# Side-chain swaps in a minibinder against a Thioalkalivibrio protein

A histidine in a target loop marked the site, met by a tryptophan from one binder helix and a histidine from the other. The target was a gamma-glutamylcyclotransferase family protein from an unclassified Thioalkalivibrio, and the binder was a 78-residue minibinder. Every structure and binding outcome described here came from computation rather than experiment.

Target sequence: MSSPFIDLFVYGTLKRGYANFAAHCGHALEVVPASVPGWLYHLPHGYPGAVIAQERILAEGSDDPEADAALQWRHDPPASPAPVSGYDRIQGEIMRLPEPRRSLPPVDRLEDFRADGRGMYRRALVLADPDPSSGSGPASGPRPVWMYWMPEIPAGRYLRRGVWPEG

Starting binder: GLGLTPAERQAILQAVWNEMRNAAYHWWREERRRARAARRARGDDSDGDADDRRLYRELALMHEEFEVVMRRLAALLQ

The predicted pose of the binder on its target:
Amino acid sequence: MSSPFIDLFVYGTLKRGYANFAAHCGHALEVVPASVPGWLYHLPHGYPGAVIAQERILAEGSDDPEADAALQWRHDPPASPAPVSGYDRIQGEIMRLPEPRRSLPPVDRLEDFRADGRGMYRRALVLADPDPSSGSGPASGPRPVWMYWMPEIPAGRYLRRGVWPEG
Amino acid sequence: GLGLTPAERQAILQAVWNEMRNAAYHWWREERRRARAARRARGDDSDGDADDRRLYRELALMHEEFEVVMRRLAALLQ
Repeated sequence: MSSPFIDLFVYGTLKRGYANFAAHCGHALEVVPASVPGWLYHLPHGYPGAVIAQERILAEGSDDPEADAALQWRHDPPASPAPVSGYDRIQGEIMRLPEPRRSLPPVDRLEDFRADGRGMYRRALVLADPDPSSGSGPASGPRPVWMYWMPEIPAGRYLRRGVWPEG
Repeated sequence: GLGLTPAERQAILQAVWNEMRNAAYHWWREERRRARAARRARGDDSDGDADDRRLYRELALMHEEFEVVMRRLAALLQ
């Protein structure tokens, strides 16, 4: 059974108001402010890098967008978020994209994601916490979403508040 | 000129920037691996902060050159 949607958590140039939103996420059915545990860096050339702990990864991205969308929808999120200590939070937005076969490959290409792990970013299924004040939906708990992250980050400016590019 | 729309011009500039960004990152990863191997070969148990700072500066210089390339390309595409 193919899922009609795939959700991406974005925290950089794919966010509303940034350079890559219109071309890649402008057709999103829903945009929800959210956060993910992790560490965010500003790299000196106008893009972010995110580090997430391996133990928080629910699944690795594949070369099959429909399979990845189905995997997202099969995960049952916990009813409430478990406390997460020892992590900062990355602030961003969940983009609900229709038609995974059409929507996901251009974003994977933008991020240089390759299913063999040789690309610049990896893509991982993680739990995002929708911002409670967003008013964007009935789901109040964590959501499984796909996110791009980097296993190795060049030394850069650490963003303590988790907000790219300012803080 | 090439008769490009503003949108086509921007797409080309973005694609070129992305490719240079990607190439620099892969260069950095390989150089970081080499630096770690060299430290281990000489018995250096340090965490490699000095090497990482050096490689970061080299990345920054590459991106300064990228900005020159991008400005010239943008002028050419007008």

Binder helix 1 ran past target His45, Asp112, Met120 and Glu152, while helix 2 lay against Pro44, His45 and the loop around Pro154. Each trial made one or two swaps in the template, meaning the best binder up to that point.

## Trial 1: p.Asn22Asp

Predicted affinity after p.Asn22Asp was greatly reduced. Binder Asn22 had rested against target Asp112, and the variant could not be placed reliably. Repulsion between neighbouring carboxylates was a plausible cause.

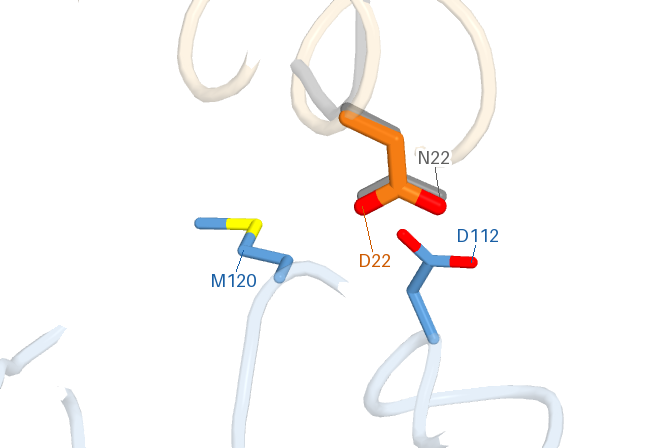
The p.Asn22Asp variant laid onto the earlier pose, with the old side chain gray, the new one orange, and target Asp112 and Met120 blue. Only one of the repeated predictions is pictured each time, with dashes for its possible hydrogen bonds; a bond that most other predictions lack is treated as absent in the text.

## Trial 2: p.Arg32Met

Swapping in p.Arg32Met left a much weaker predicted binder. Arg32, on binder helix 1, had formed a salt bridge with target Glu152. Methionine is long but uncharged, which probably explained why no convincing complex emerged.

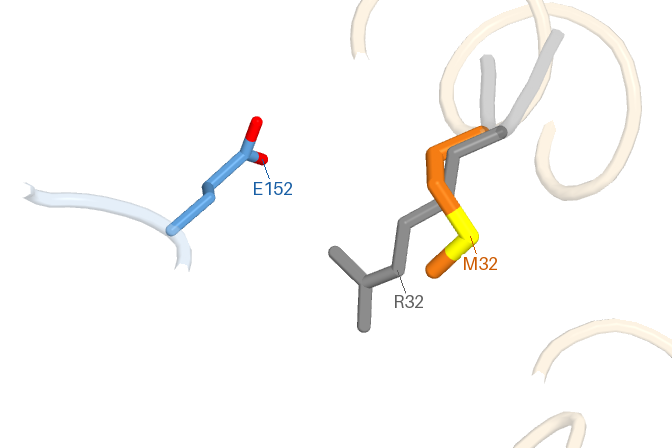
The p.Arg32Met swap beside target Glu152.

## Trial 3: p.Arg21Val

When p.Arg21Val was introduced, modelled binding weakened sharply. Arg21, on binder helix 1, had lain against target Tyr47 and Met120 and hydrogen-bonded to the Leu110 backbone. The variant's placement was uncertain, but valine presumably lacked the necessary reach and polar tip.

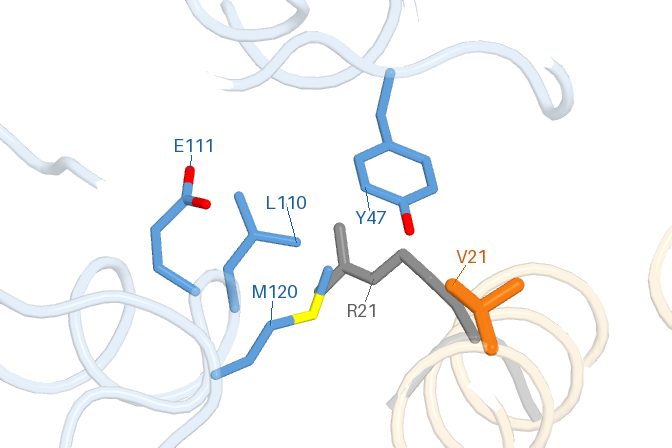
The p.Arg21Val variant laid onto the earlier pose, with target Tyr47, Leu110, Glu111 and Met120.

## Trial 4: p.Asn18Gly and p.His26Arg

Computed affinity after p.Asn18Gly with p.His26Arg was reduced. On binder helix 1, Asn18 had only grazed target Leu110, whereas His26 had hydrogen-bonded to target Asp112 and touched Gly119. No dependable arrangement was found for the variant. Glycine may have loosened the helix, or arginine may have fitted poorly, but the effects could not be separated.

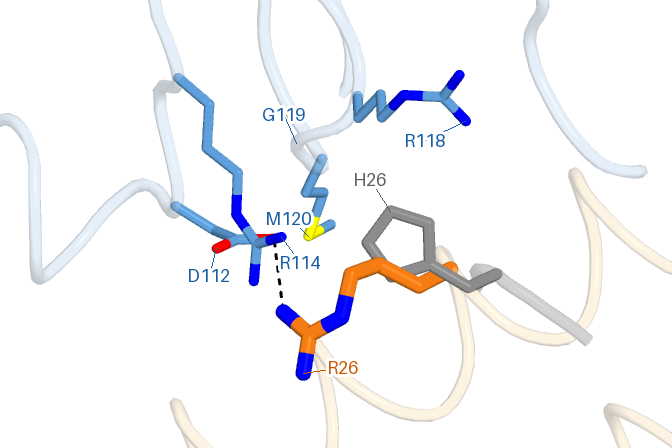
The p.His26Arg swap near target Asp112, Arg114, Arg118 and Gly119.

## Trial 5: p.Asn22Arg

Swapping in p.Asn22Arg gave a weaker predicted binder. A positive charge might have seemed a natural partner for target Asp112, yet the asparagine's contact gave way to a poorly defined complex. Arginine's bulk, or repulsion from nearby target arginines, may have outweighed any attraction.

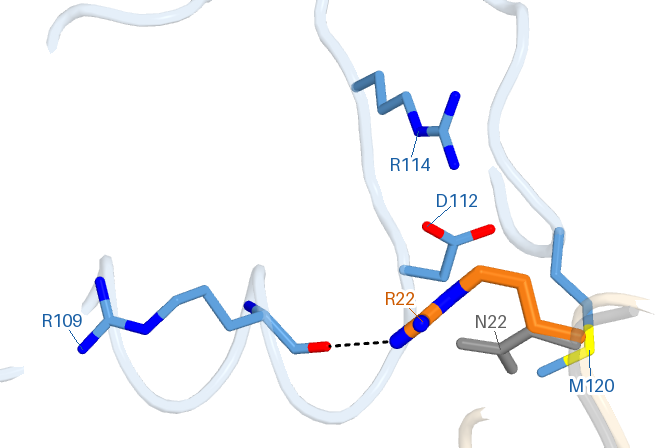
The p.Asn22Arg swap with target Arg109, Asp112, Arg114 and Met120.

## Trial 6: p.Asn22Ala

With p.Asn22Ala introduced, predicted binding stayed about the same, and the starting design remained the template. Alanine touched target Gly119 instead of Asp112. Binder Asn18 gained contact with target Asp112 and a hydrogen bond to the Arg109 backbone, and binder Glu19 formed a salt bridge with target Arg114, while binder Arg21 lost its bond to target Leu110. These changes apparently balanced, suggesting that position 22 tolerated a small neutral group better than either charge.

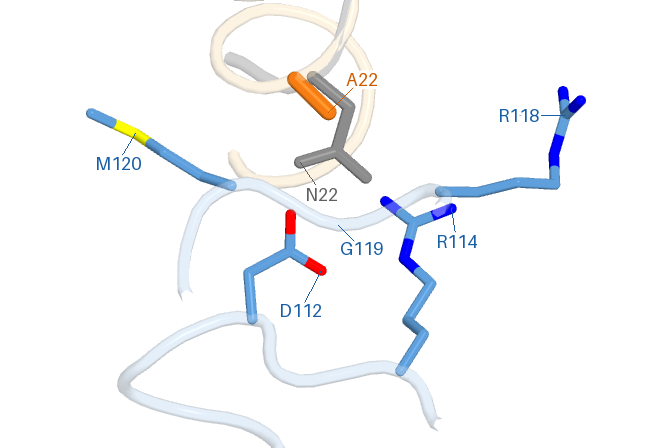
The p.Asn22Ala swap, with the old binder laid onto the new pose, near target Asp112, Arg114 and Gly119.

## Trial 7: p.Phe66Asn

Predicted affinity after p.Phe66Asn improved, and this variant became the template. Neither side chain at this helix 2 position made a lasting contact with the target, so the contacts did not explain the gain.

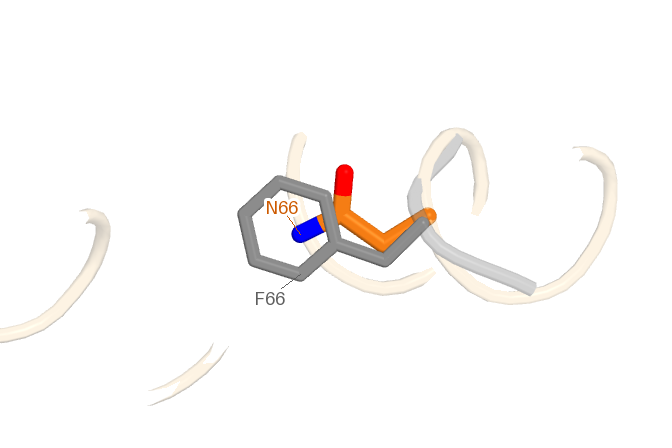
The p.Phe66Asn swap, with no target residue close enough to be drawn.

## Trial 8: p.Arg21Tyr

Swapping in p.Arg21Tyr left a far weaker binder in the predictions. No trustworthy geometry replaced the arginine's contacts with target Tyr47, Met120 and Leu110. Since a large ring fared poorly, as valine had, the position appeared to need arginine's flexible reach and charged tip more than bulk.

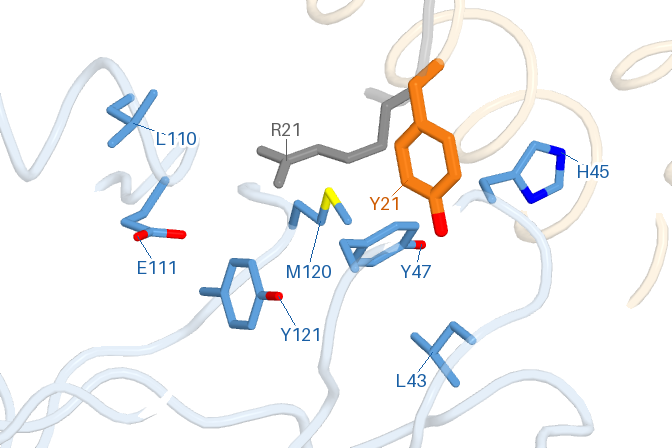
The p.Arg21Tyr variant laid onto the earlier pose, with target His45, Tyr47, Leu110, Glu111 and Met120.

## Trial 9: p.Arg32Val

When p.Arg32Val was introduced, computed binding fell steeply. Valine could not reproduce the salt bridge to target Glu152, and the binder's position became uncertain. Together with the methionine result, this pointed to charge as the useful property here.

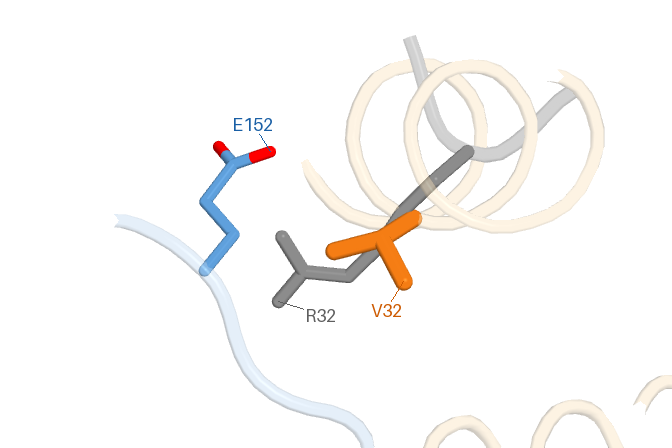
The p.Arg32Val swap beside target Glu152.

## Trial 10: p.Gln14His and p.Arg21Ala

Modelled affinity after p.Gln14His with p.Arg21Ala was greatly reduced. Gln14, on binder helix 1, had merely brushed target Ala19 and Asn20, whereas binder Arg21 had been closely engaged. The variant's contacts could not be assigned. Earlier trials made the missing arginine the likelier cause, although the histidine was never tested alone.

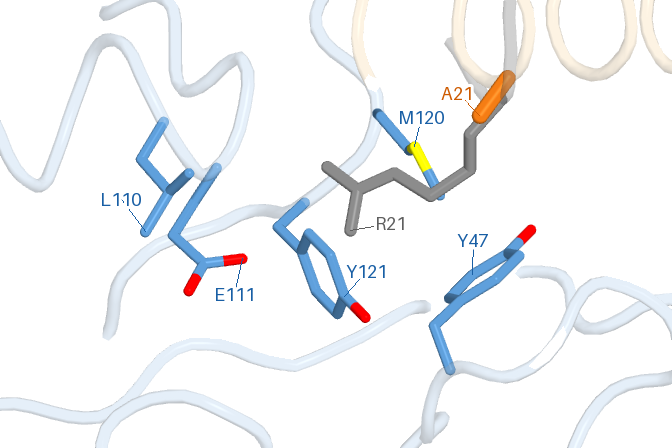
The p.Arg21Ala swap laid onto the earlier pose, with target Tyr47, Leu110, Glu111 and Met120.

## Trial 11: p.Arg29Leu

Swapping in p.Arg29Leu produced a much weaker predicted binder. In the template, Arg29 on helix 1 hydrogen-bonded to the backbone of target Arg118 and Gly119 and leaned on Glu152. Leucine kept only the Glu152 contact. Binder His26 traded target Asp112 and Gly119 for a bond to the Arg118 backbone, and binder Trp17 lost touch with target Tyr47. The arginine's hydrogen bonds therefore seemed to help seat the helix.

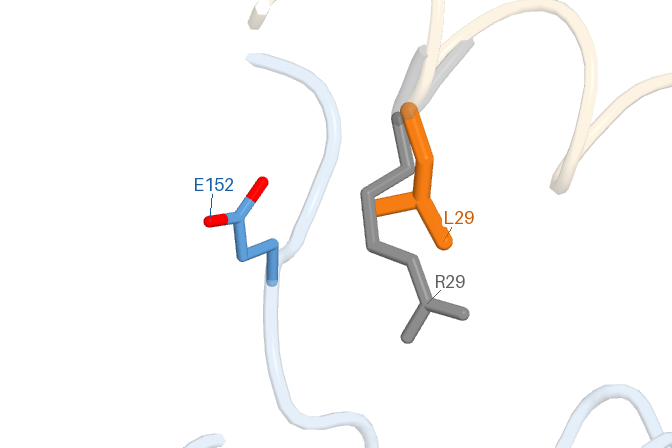
The p.Arg29Leu swap beside target Glu152, with the old binder laid onto the new pose.

## Trial 12: p.Arg29Thr and p.Arg32His

When p.Arg29Thr and p.Arg32His were introduced together, predicted binding weakened greatly. No reliable complex was obtained. Threonine was probably too short to reach the target backbone at Arg118 and Gly119, and a mostly neutral histidine a poor partner for Glu152, but neither swap was isolated.

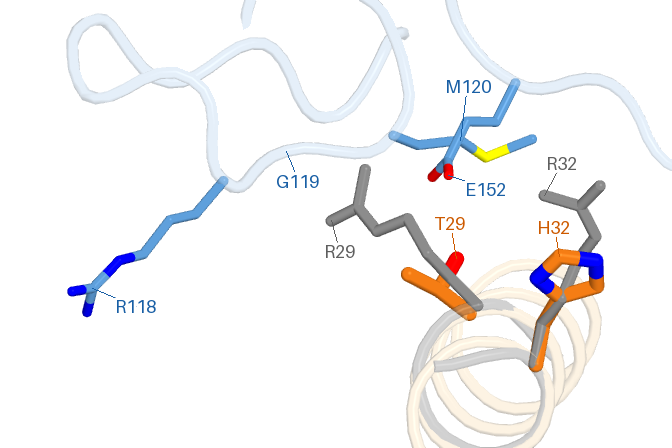
The p.Arg29Thr and p.Arg32His variant laid onto the earlier pose, with target Arg118, Gly119, Met120 and Glu152.

## Trial 13: p.Met20Phe and p.Asn22Ile

Computed affinity after p.Met20Phe with p.Asn22Ile improved, and both swaps entered the template. Position 20 on binder helix 1 made no persistent target contact before or after. Ile22 kept the contact with target Asp112 and added Met120, a suitable partner for a nonpolar side chain. Elsewhere, binder Arg21 gained a salt bridge to target Glu111, binder Tyr56 met target Pro154, and binder Glu67 hydrogen-bonded to target His45. The result fitted a preference for uncharged residues at position 22, though the credit belonged to the pair.

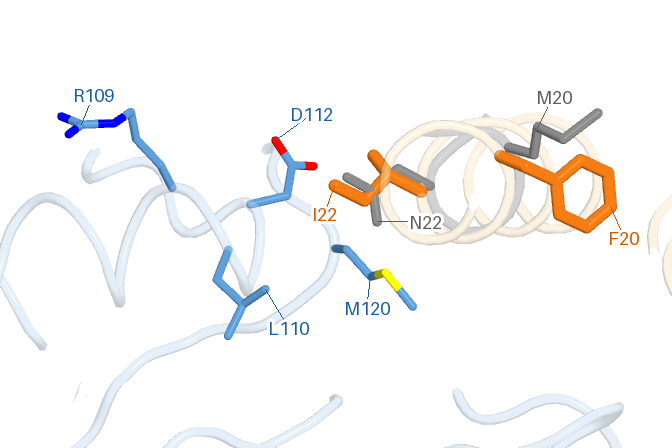
The p.Asn22Ile and p.Met20Phe swaps with target Arg109, Leu110, Asp112 and Met120.

## Trial 14: p.Ala60Ile

Swapping in p.Ala60Ile gave a stronger predicted binder, which became the template. Ala60, on binder helix 2, had scarcely reached target Pro44 and His45, whereas isoleucine settled against Pro44, plausibly filling spare room. Target His45 gained hydrogen bonds from binder Asn66 and, at its backbone, from binder Trp17, along with contact from binder Arg21. In exchange, binder Arg21, Tyr56 and Glu67 parted from target Met120, Pro154 and His45, respectively.

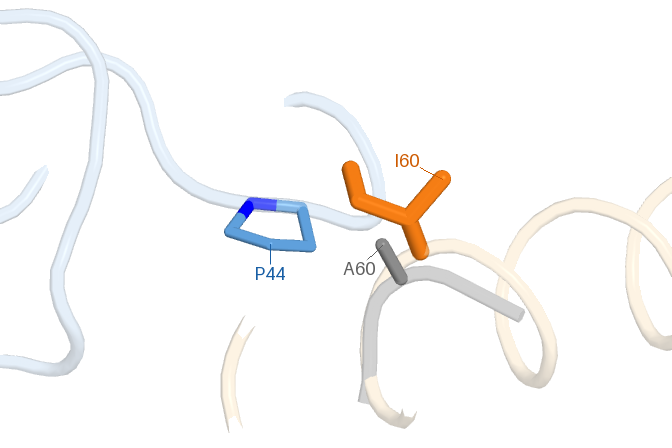
The p.Ala60Ile swap beside target Pro44.

## Trial 15: p.Trp28Lys

With p.Trp28Lys introduced, modelled binding became far weaker. Trp28, on binder helix 1, had covered target Glu152, Ile153 and Pro154. Lysine retained only Pro154, adding a hydrogen bond to its backbone. Binder Tyr25 and Arg29 lost their hold on target Glu152, and binder Leu59 left Pro154, although binder Arg21 regained target Met120. A slender chain apparently could not support this loop as the broad ring had.

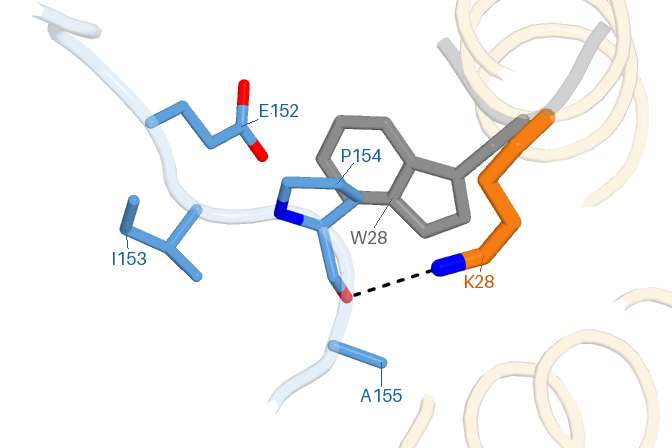
The p.Trp28Lys swap with target Glu152, Ile153, Pro154 and Ala155.

## Trial 16: p.Tyr25Val

Predicted affinity after p.Tyr25Val was greatly reduced. Tyr25, on binder helix 1, had contacted target Met120, Met150 and Pro154 and hydrogen-bonded to the Glu152 backbone. Valine kept the methionines and met target Tyr47, but reached neither Pro154 nor Glu152. Binder Arg21 shifted from target His45 to Met120, and binder Arg29 gave up target Arg118 and Glu152 for the Met120 backbone. Nonpolar contact alone seemed unable to replace tyrosine's length and hydroxyl.

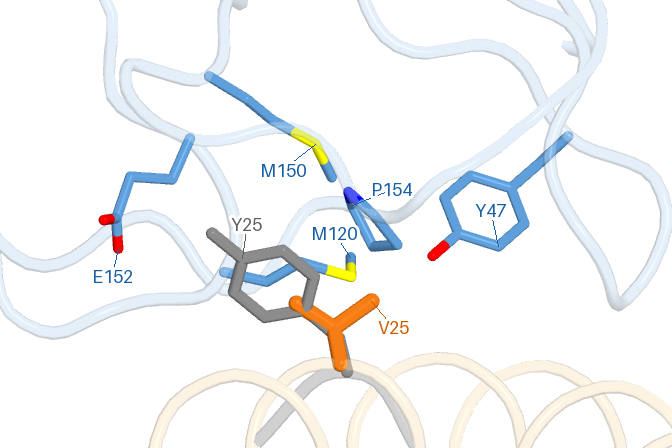
The p.Tyr25Val swap with target Tyr47, Met120, Met150, Glu152 and Pro154.

## The combination of p.Met20Phe, p.Asn22Ile, p.Ala60Ile and p.Phe66Asn

The best design was that of trial 14, carrying these four swaps. It was predicted to bind far better than the starting design, and its interface was modelled with confidence.

Final binder: GLGLTPAERQAILQAVWNEFRIAAYHWWREERRRARAARRARGDDSDGDADDRRLYRELILMHEENEVVMRRLAALLQ

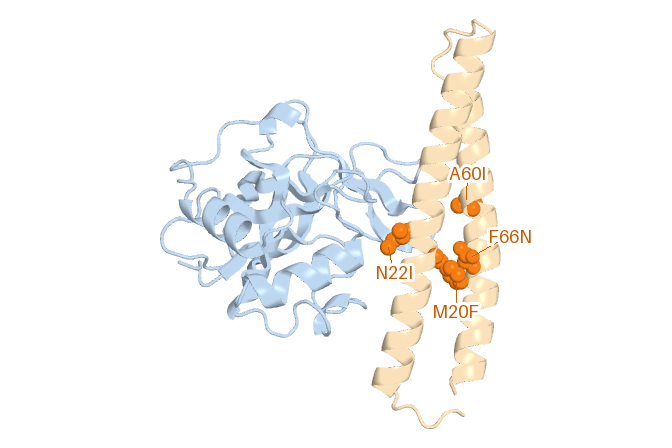
The final complex, with the target pale blue, the binder pale orange, and side chains that differ from the start as orange spheres.

## What the predictions favoured

Along binder helix 1, the predictions favoured arginine at position 21 for target Tyr47, Leu110 and Glu111, at 29 for the backbone of target Arg118 and Gly119, and at 32 for target Glu152. They also favoured large aromatics, binder Tyr25 and Trp28, against the target loop from Met150 to Pro154. Position 22 did best uncharged, with isoleucine favoured in combination with binder Phe20.

On helix 2, isoleucine at 60 suited target Pro44, and asparagine was preferred to phenylalanine at 66, though its bond to target His45 appeared only later. Binder Trp17 and His63 also held that histidine, binder Tyr56 and Leu59 lay against target Pro44, and binder His26 bonded to target Asp112, but none of these was varied alone. The changes to avoid, by these predictions, were a charge of either sign at 22, a small or slender residue at 25 or 28, and the loss of arginine at 21, 29 or 32.